# Notebook: a nanobody against TehB

The most distinctive feature of this site is a tyrosine: the first of the pair in the target's Gly-Tyr-Tyr stretch. It offers a broad aromatic face with a polar hydroxyl at its tip, so it can take both greasy and hydrogen-bonding partners. Around it lie a helix with acidic and basic residues and a loop rich in small ones.

The target is Tellurite resistance protein TehB from Pseudomonadota, possibly a single domain of it. The binder is a nanobody. Structures and outcomes here are all computed, not measured, and any of them may be mistaken. Numbering runs sequentially along each chain, not by an antibody scheme.

Target: MFLQAETIPGLIDNMQRCTKPGGYNLIVAAMNTEDYPCNVGFPFAFKNRELSGYYAGWEQLKYNEDVGELHRTDAQGNRIKLRFATLLARKPA

Starting design: EVQLVESGGGLVQAGGSLRLSCVASGIIDSNSLMAWYRQPPGNERDWVATIRNGKTTYADSVKGRFTVSRDNAKNTLYLQMNSLEPEDTATYYCWDFGAGIWGQGTLVTVSS

Backbone model:
Amino acid sequence: MFLQAETIPGLIDNMQRCTKPGGYNLIVAAMNTEDYPCNVGFPFAFKNRELSGYYAGWEQLKYNEDVGELHRTDAQGNRIKLRFATLLARKPA
Amino acid sequence: EVQLVESGGGLVQAGGSLRLSCVASGIIDSNSLMAWYRQPPGNERDWVATIRNGKTTYADSVKGRFTVSRDNAKNTLYLQMNSLEPEDTATYYCWDFGAGIWGQGTLVTVSS
């Protein structure tokens, strides 16, 4: 099963619809940003602020786009770095 | 049932402007999250902008040049595109989270 970029809005919509008022969504996902381009072939990767934007109107208890490392290395043996969007949001009542 | 129809695309010179419309035919939640995406030739569909209740978020590549707005009386989502660049060439799609559907897309071609 492969996730295509055009299916991501539907996935987010379903997660939000299936959450009860006052419930939480927790998402950690790779990003493709200008300073840390995602060249590792992931089916999708969020842009800056994209994930936060999908949760407009929710109480965003945590949101960051911190740099992380993959287990993989490039051809020179350096760990591959990407930003990761981390969101903890609570659905309004 | 709901359908979304994008329009306003066309050929424009770099530096030019276009205004895209996305008209909903049917009942949609006026408070739903709506978004614009674009699919450049040979590439994946990519997020452009999001709006809910007047609150907007933009991809870095379009921030300051594109403006999203919504007219609930006309069930229409707009994308005003200014200072267009050849890299903005794509088919533009709208999405409504309340309805969970895509529009058919409208092609924008920006020539250098």

In the starting design, the first baseline, binder Leu33 (CDR1), Trp47 (framework) and Phe97 (CDR3) gather around target Tyr54. Binder Trp95 (CDR3) covers target Pro9 and Gly10, Arg52 (CDR2) hydrogen-bonds to the backbone of target Ala56, and framework Asp60 forms a salt bridge with target Arg49.

## p.Thr50Ala/p.Gly100Gln

This mutant is expected to be a much weaker binder than the starting design, and the baseline stays. Thr50 (CDR2) only grazes target Gly53 and Tyr54, and Gly100 (CDR3) only grazes Asp13 and Arg17. The model finds no reliable placement for the mutant. Contacts this light do not explain so large a drop.

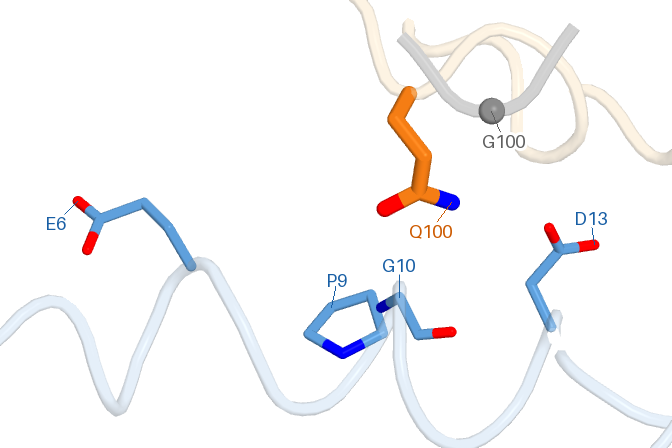
Close-up of p.Gly100Gln near target Glu6, Pro9, Gly10 and Asp13, with the old side chain gray, the new one orange and the target's residues blue. Dashes in these pictures mark polar contacts in a single prediction; the text goes by what most predictions agree on, which may be fewer bonds.

## p.Thr50Ala/p.Phe97Met/p.Gly98Arg

Predicted binding is improved, and this mutant becomes the baseline. In CDR3, Met97 keeps Phe97's contacts with target Ile12, Asp13 and Tyr54 but gives up Pro9 and a backbone hydrogen bond to Arg17. Gly98 had only a backbone hydrogen bond to Arg17; Arg98 forms a salt bridge with Asp13, though it also sits near the like-charged Arg17. Ala50 still grazes Gly53. The new salt bridge probably helps, but the three replacements are not separated.

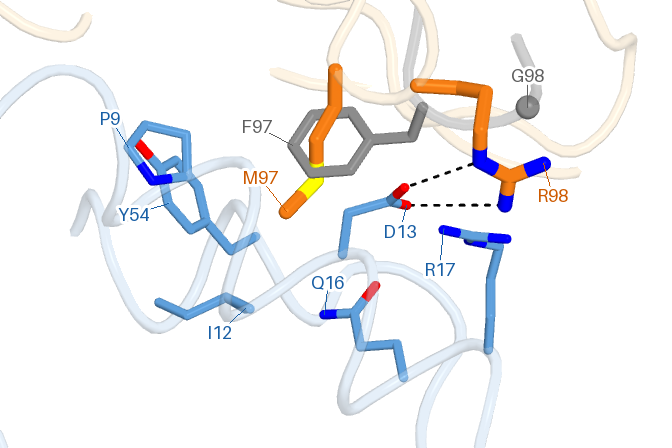
Close-up of p.Phe97Met and p.Gly98Arg near target Pro9, Ile12, Asp13, Gln16, Arg17 and Tyr54.

## p.Leu33Phe/p.Lys55Ser/p.Arg98His

The mutant scores far below the baseline, which is kept. Before the change, Leu33 rests against target Tyr54, Lys55 (CDR2) against Gly57, and Arg98 pairs with Asp13. Afterward no dependable pose emerges. Histidine carries at most a partial positive charge at neutral pH, so a weakened pairing with Asp13 may contribute; the other two replacements could matter as well.

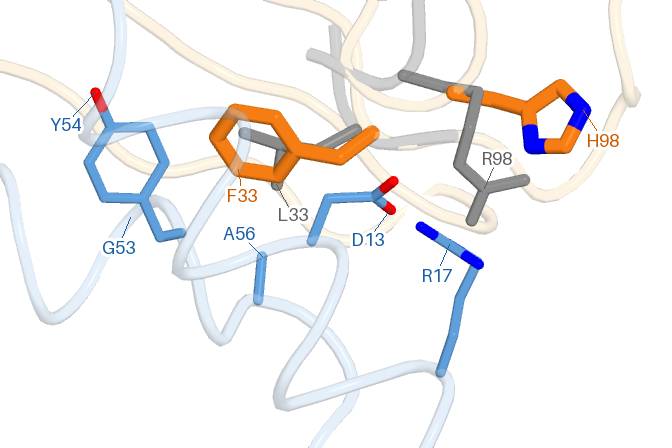
Close-up of p.Leu33Phe and p.Arg98His near target Asp13, Arg17, Gly53, Tyr54 and Ala56.

## p.Leu33Asp/p.Lys55Tyr/p.Arg98Gln

Predicted affinity is much lower, and the baseline holds. The same three baseline contacts are at stake: Leu33 with target Tyr54, Lys55 with Gly57, and Arg98 with Asp13. The model cannot place the mutant with confidence. Glutamine is polar but uncharged, so it cannot replace arginine's salt bridge, a likely part of the loss.

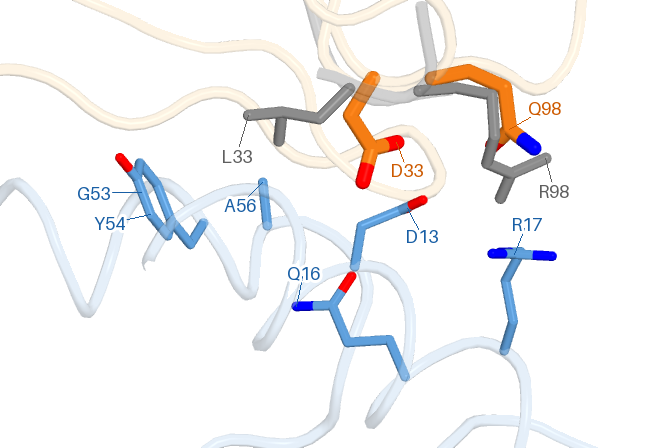
Close-up of p.Arg98Gln and p.Leu33Asp, laid onto the earlier design's pose, near target Asp13, Gln16, Arg17, Gly53, Tyr54 and Ala56.

## p.Lys55Tyr/p.Met97Phe/p.Arg98Lys

This mutant, too, is expected to be a much weaker binder; the baseline remains. Met97 touches target Ile12, Asp13 and Tyr54 in the baseline, beside the Arg98 salt bridge and the Lys55 contact with Gly57. The mutant's pose is unreliable. Lys98 keeps the positive charge, so loss of charge at that position cannot be the reason, and the contacts leave the result unexplained.

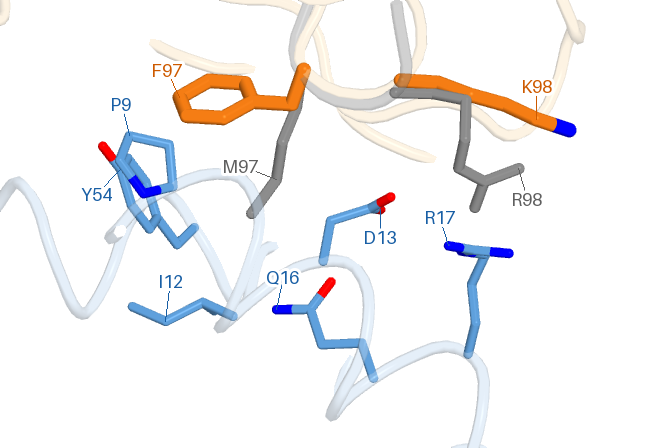
Close-up of p.Met97Phe and p.Arg98Lys, laid onto the earlier design's pose, near target Pro9, Ile12, Asp13, Gln16, Arg17 and Tyr54.

## p.Arg52Lys/p.Trp95Arg

The mutant scores far below the baseline, so nothing is carried forward. In the baseline, Arg52's side chain hydrogen-bonds to target Gln16 and to the backbone of Tyr54 and Ala56. Lys52 keeps the charge but only lies against Ala56. Trp95 rests on Pro9 and Tyr54, whereas Arg95 merely grazes them. Swapping a large aromatic for a charged chain plausibly costs greasy contact, though the lost hydrogen bonds may weigh as much. Met97 also loses Ile12 and Asp13.

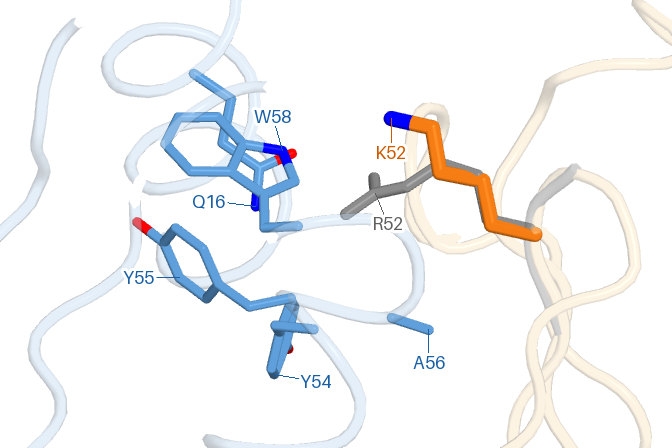
Close-up of p.Arg52Lys near target Gln16, Tyr54, Tyr55, Ala56 and Trp58.

## p.Leu33Ile/p.Thr57Val/p.Met97Arg

Predicted binding is essentially unchanged, and the baseline stays. Ile33 holds on to target Tyr54 as Leu33 did. Val57 (CDR2) keeps Thr57's contacts with Gly53 and Ala56 and adds Ser52. Arg97 gives up Ile12 and Tyr54 to form a salt bridge with Asp13, while neighboring Arg98 loses its own. Trading one salt bridge for another may be why the result is level.

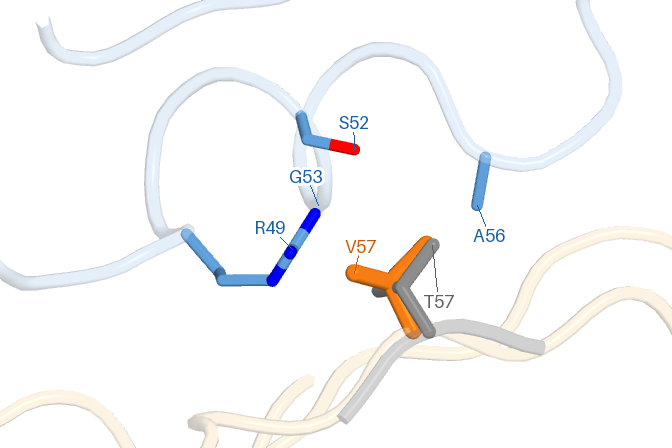
Close-up of p.Thr57Val near target Arg49, Ser52, Gly53 and Ala56.

## p.Thr57Ile/p.Met97Phe/p.Arg98Gly

Predicted binding is reduced, plainly though not drastically, and the baseline is retained. Ile57 keeps target Gly53 and Ala56 and gains Ser52; Phe97 keeps Met97's contacts and gains Pro9. Gly98, however, has no steady contact where Arg98 paired with Asp13. Glycine has no side chain to form that salt bridge, the likeliest single cost, but Tyr37 and Trp47 in the framework also lose contacts.

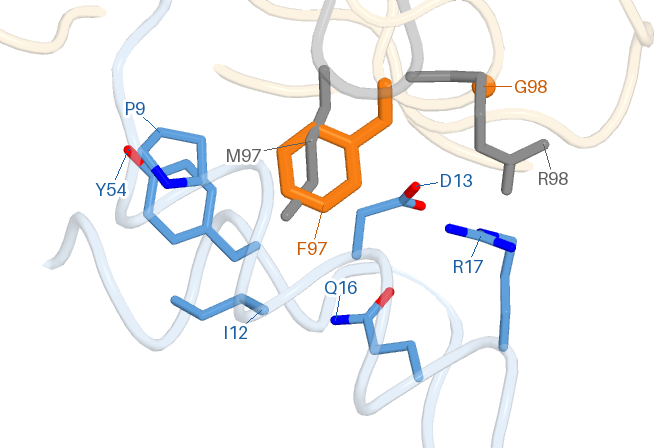
Close-up of p.Met97Phe and p.Arg98Gly near target Pro9, Ile12, Asp13, Gln16, Arg17 and Tyr54.

## p.Arg52Leu/p.Ala59Asn/p.Met97Trp

Far below the baseline is where this mutant scores, and it is set aside. Arg52's hydrogen bonds to target Gln16 and the backbone of Tyr54 and Ala56 are at risk, as are Met97's contacts with Ile12, Asp13 and Tyr54. Ala59 (CDR2) only brushes Asn48 and Arg49. No trustworthy pose results. Leucine's side chain cannot hydrogen-bond, which may account for some of the loss.

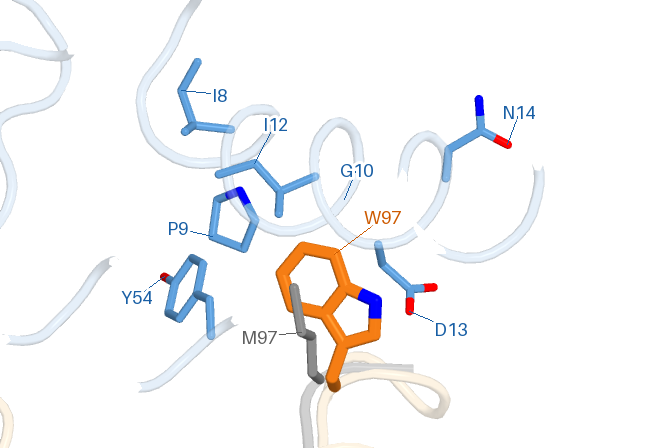
Close-up of p.Met97Trp, laid onto the earlier design's pose, near target Ile8, Pro9, Gly10, Ile12, Asp13, Asn14 and Tyr54.

## p.Tyr58Phe/p.Gly100Gln

Predicted affinity is higher, and both replacements enter the baseline. Phe58 (CDR2) grazes target Arg49 just as Tyr58 did. Gly100 has no steady contact, while Gln100 lies against Pro9. That added contact is the more visible candidate for the gain, though the pair is not tested apart. The same glutamine scored poorly alongside Phe97 and Gly98, so its value seems to depend on its neighbors.

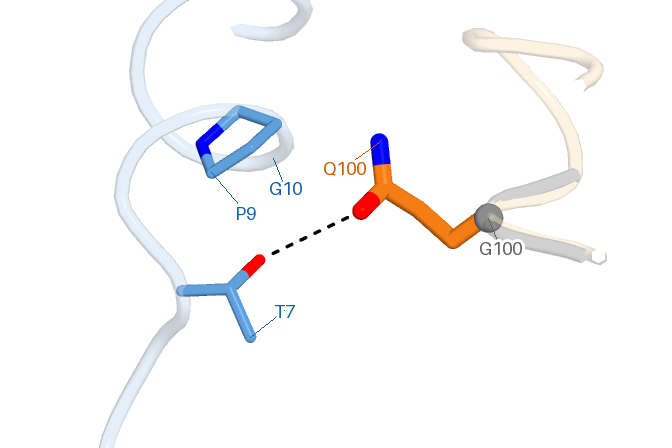
Close-up of p.Gly100Gln near target Thr7, Pro9 and Gly10.

## p.Arg52Tyr/p.Met97Phe/p.Gln100Asp

This mutant is expected to be a much weaker binder, and the baseline stands. The nanobody settles in a different pose. Tyr52 hydrogen-bonds to target Asp13 and touches Tyr54, replacing Arg52's bonds to Gln16 and the backbone of Tyr54 and Ala56. Phe97 moves to Lys47, Arg49 and Glu50, and Asp100 leaves Pro9 for a salt bridge with Lys47. Attraction between opposite charges may favor the shift, but no one replacement can be blamed.

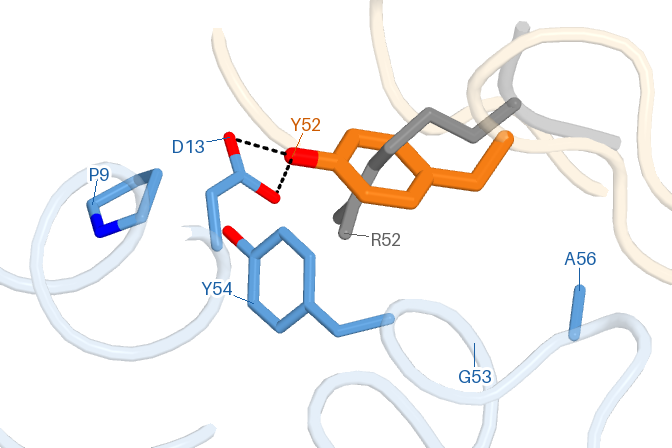
Close-up of p.Arg52Tyr, with the old binder laid onto the new pose, near target Pro9, Asp13, Gly53, Tyr54 and Ala56.

## p.Leu33Tyr/p.Arg98Asp

The mutant scores far below the baseline, which is unchanged. Leu33 had rested on target Tyr54, and Arg98 had paired with Asp13. No dependable pose is found. Asp98 would bring a negative charge toward the negative Asp13, so repulsion is a reasonable inference, with Tyr33's share unknown.

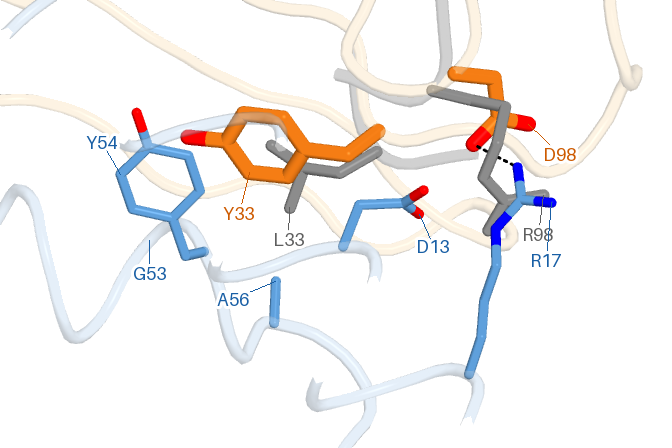
Close-up of p.Arg98Asp and p.Leu33Tyr near target Asp13, Arg17, Gly53, Tyr54 and Ala56.

## p.Leu33Val/p.Phe58Tyr/p.Ala99Leu

Predicted binding is improved, and this mutant is the new baseline. Val33, smaller than Leu33, still meets target Tyr54. Tyr58 returns and grazes Arg49 as before, and Leu99 (CDR3), like Ala99, has no steady contact with the target. Nearby, Ala50 gains Gly53 and Thr57 trades Ala56 for Ser52, while Arg52 loses its bond to the backbone of Tyr54. These small shifts do not clearly explain the gain.

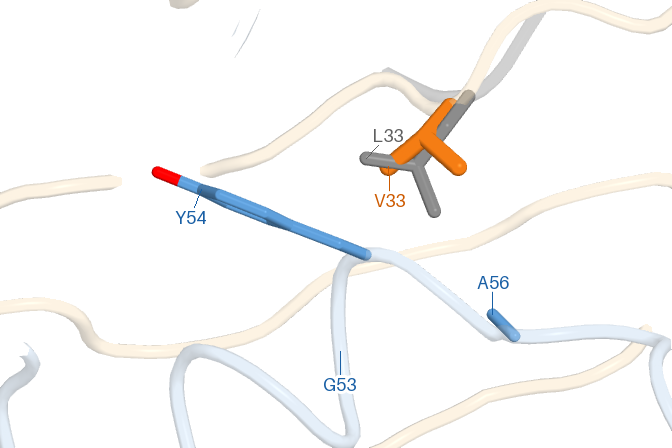
Close-up of p.Leu33Val near target Gly53, Tyr54 and Ala56.

## p.Arg52Trp/p.Trp95Tyr/p.Gln100Trp

Predicted affinity is much lower, and the baseline is kept. Arg52 hydrogen-bonds to target Gln16 and the backbone of Ala56, Trp95 covers Pro9 and Tyr54, and Gln100 now hydrogen-bonds to Thr7 while touching Pro9 and Gly10. The mutant has no reliable pose. Trp52 is bulky and uncharged, a poor stand-in for arginine, but all three replacements disturb working contacts.

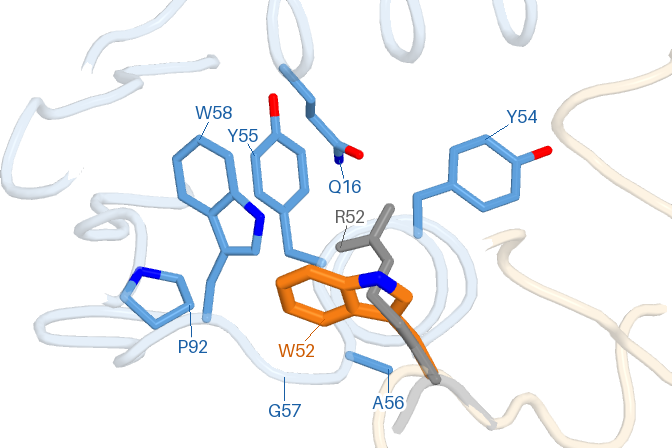
Close-up of p.Arg52Trp, laid onto the earlier design's pose, near target Gln16, Tyr54, Tyr55, Ala56, Gly57, Trp58 and Pro92.

## p.Arg52Pro/p.Thr57Asp/p.Arg98Gly

The mutant is expected to be a much weaker binder; the baseline remains. It puts at risk Arg52's hydrogen bonds, Thr57's contacts with target Ser52 and Gly53, and Arg98's salt bridge with Asp13. The model offers no confident placement. Two positive side chains disappear, and neither proline nor glycine can supply their polar contacts, which probably contributes.

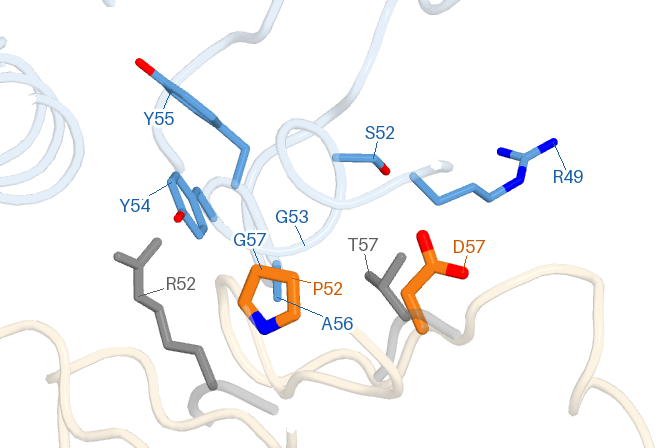
Close-up of p.Arg52Pro and p.Thr57Asp, laid onto the earlier design's pose, near target Arg49, Ser52, Gly53, Tyr54, Tyr55, Ala56 and Gly57.

## p.Met97Phe/p.Gln100Val

Scoring far below the baseline, this mutant is not carried forward. Met97 touches target Ile12, Asp13 and Tyr54, and Gln100 hydrogen-bonds to Thr7 beside Pro9 and Gly10. The mutant's pose is not dependable. Valine's side chain cannot hydrogen-bond to Thr7, a plausible cost, though Phe97's part is not isolated.

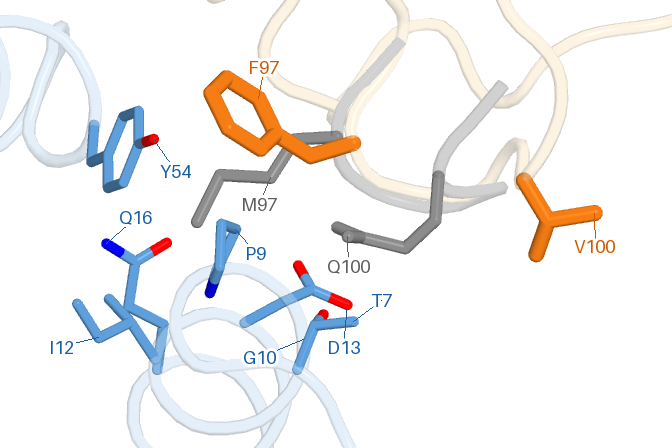
Close-up of p.Met97Phe and p.Gln100Val, laid onto the earlier design's pose, near target Thr7, Pro9, Gly10, Ile12, Asp13, Gln16 and Tyr54.

## The best design

The best design is the p.Leu33Val/p.Phe58Tyr/p.Ala99Leu mutant. It differs from the start by Val33, Ala50, Met97, Arg98, Leu99 and Gln100, and its predicted affinity is far higher.

Best design: EVQLVESGGGLVQAGGSLRLSCVASGIIDSNSVMAWYRQPPGNERDWVAAIRNGKTTYADSVKGRFTVSRDNAKNTLYLQMNSLEPEDTATYYCWDMRLQIWGQGTLVTVSS

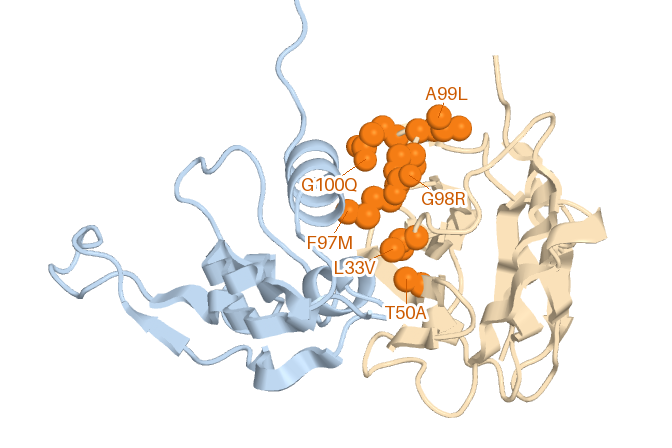
The whole final complex, with the target pale blue, the binder pale orange, and the side chains that differ from the start shown as orange spheres.

## What this target wants from a binder

The predictions favor a greasy center ringed by polar anchors. At position 33, facing target Tyr54, a modest aliphatic side chain suits: Leu, Val and Ile all keep the contact. Phe, Tyr and Asp appear only in much weaker mutants, always with Arg98 replaced too. Trp95 belongs over Pro9 and Tyr54; Arg and Tyr there both accompany large losses.

Arg52 looks hard to replace. Lys, Leu, Tyr, Trp and Pro all come with large predicted losses, so charge alone does not seem enough, although other edits were always present. Arg98 is favored opposite Asp13: every mutant replacing it scores lower, even with Lys, and an acid there is best avoided.

Met97 suits the patch formed by Ile12, Asp13 and Tyr54. Arg97 came out level in one combination, while returns to Phe, and the one try of Trp, came with losses. Gln100 is favored near Thr7, Pro9 and Gly10, but only once Met97 and Arg98 are in place; Asp, Val and Trp fared badly there in combination. At position 57, Thr or Val is the safer choice, and Lys55 is best left alone, since its replacements appear only in much weaker mutants.

The framework contributes too: Glu44 pairs with Lys47, Asp60 with Arg49, and Tyr37 hydrogen-bonds to Glu50 and Tyr54. None of these three was varied, so their importance is inferred from contacts alone.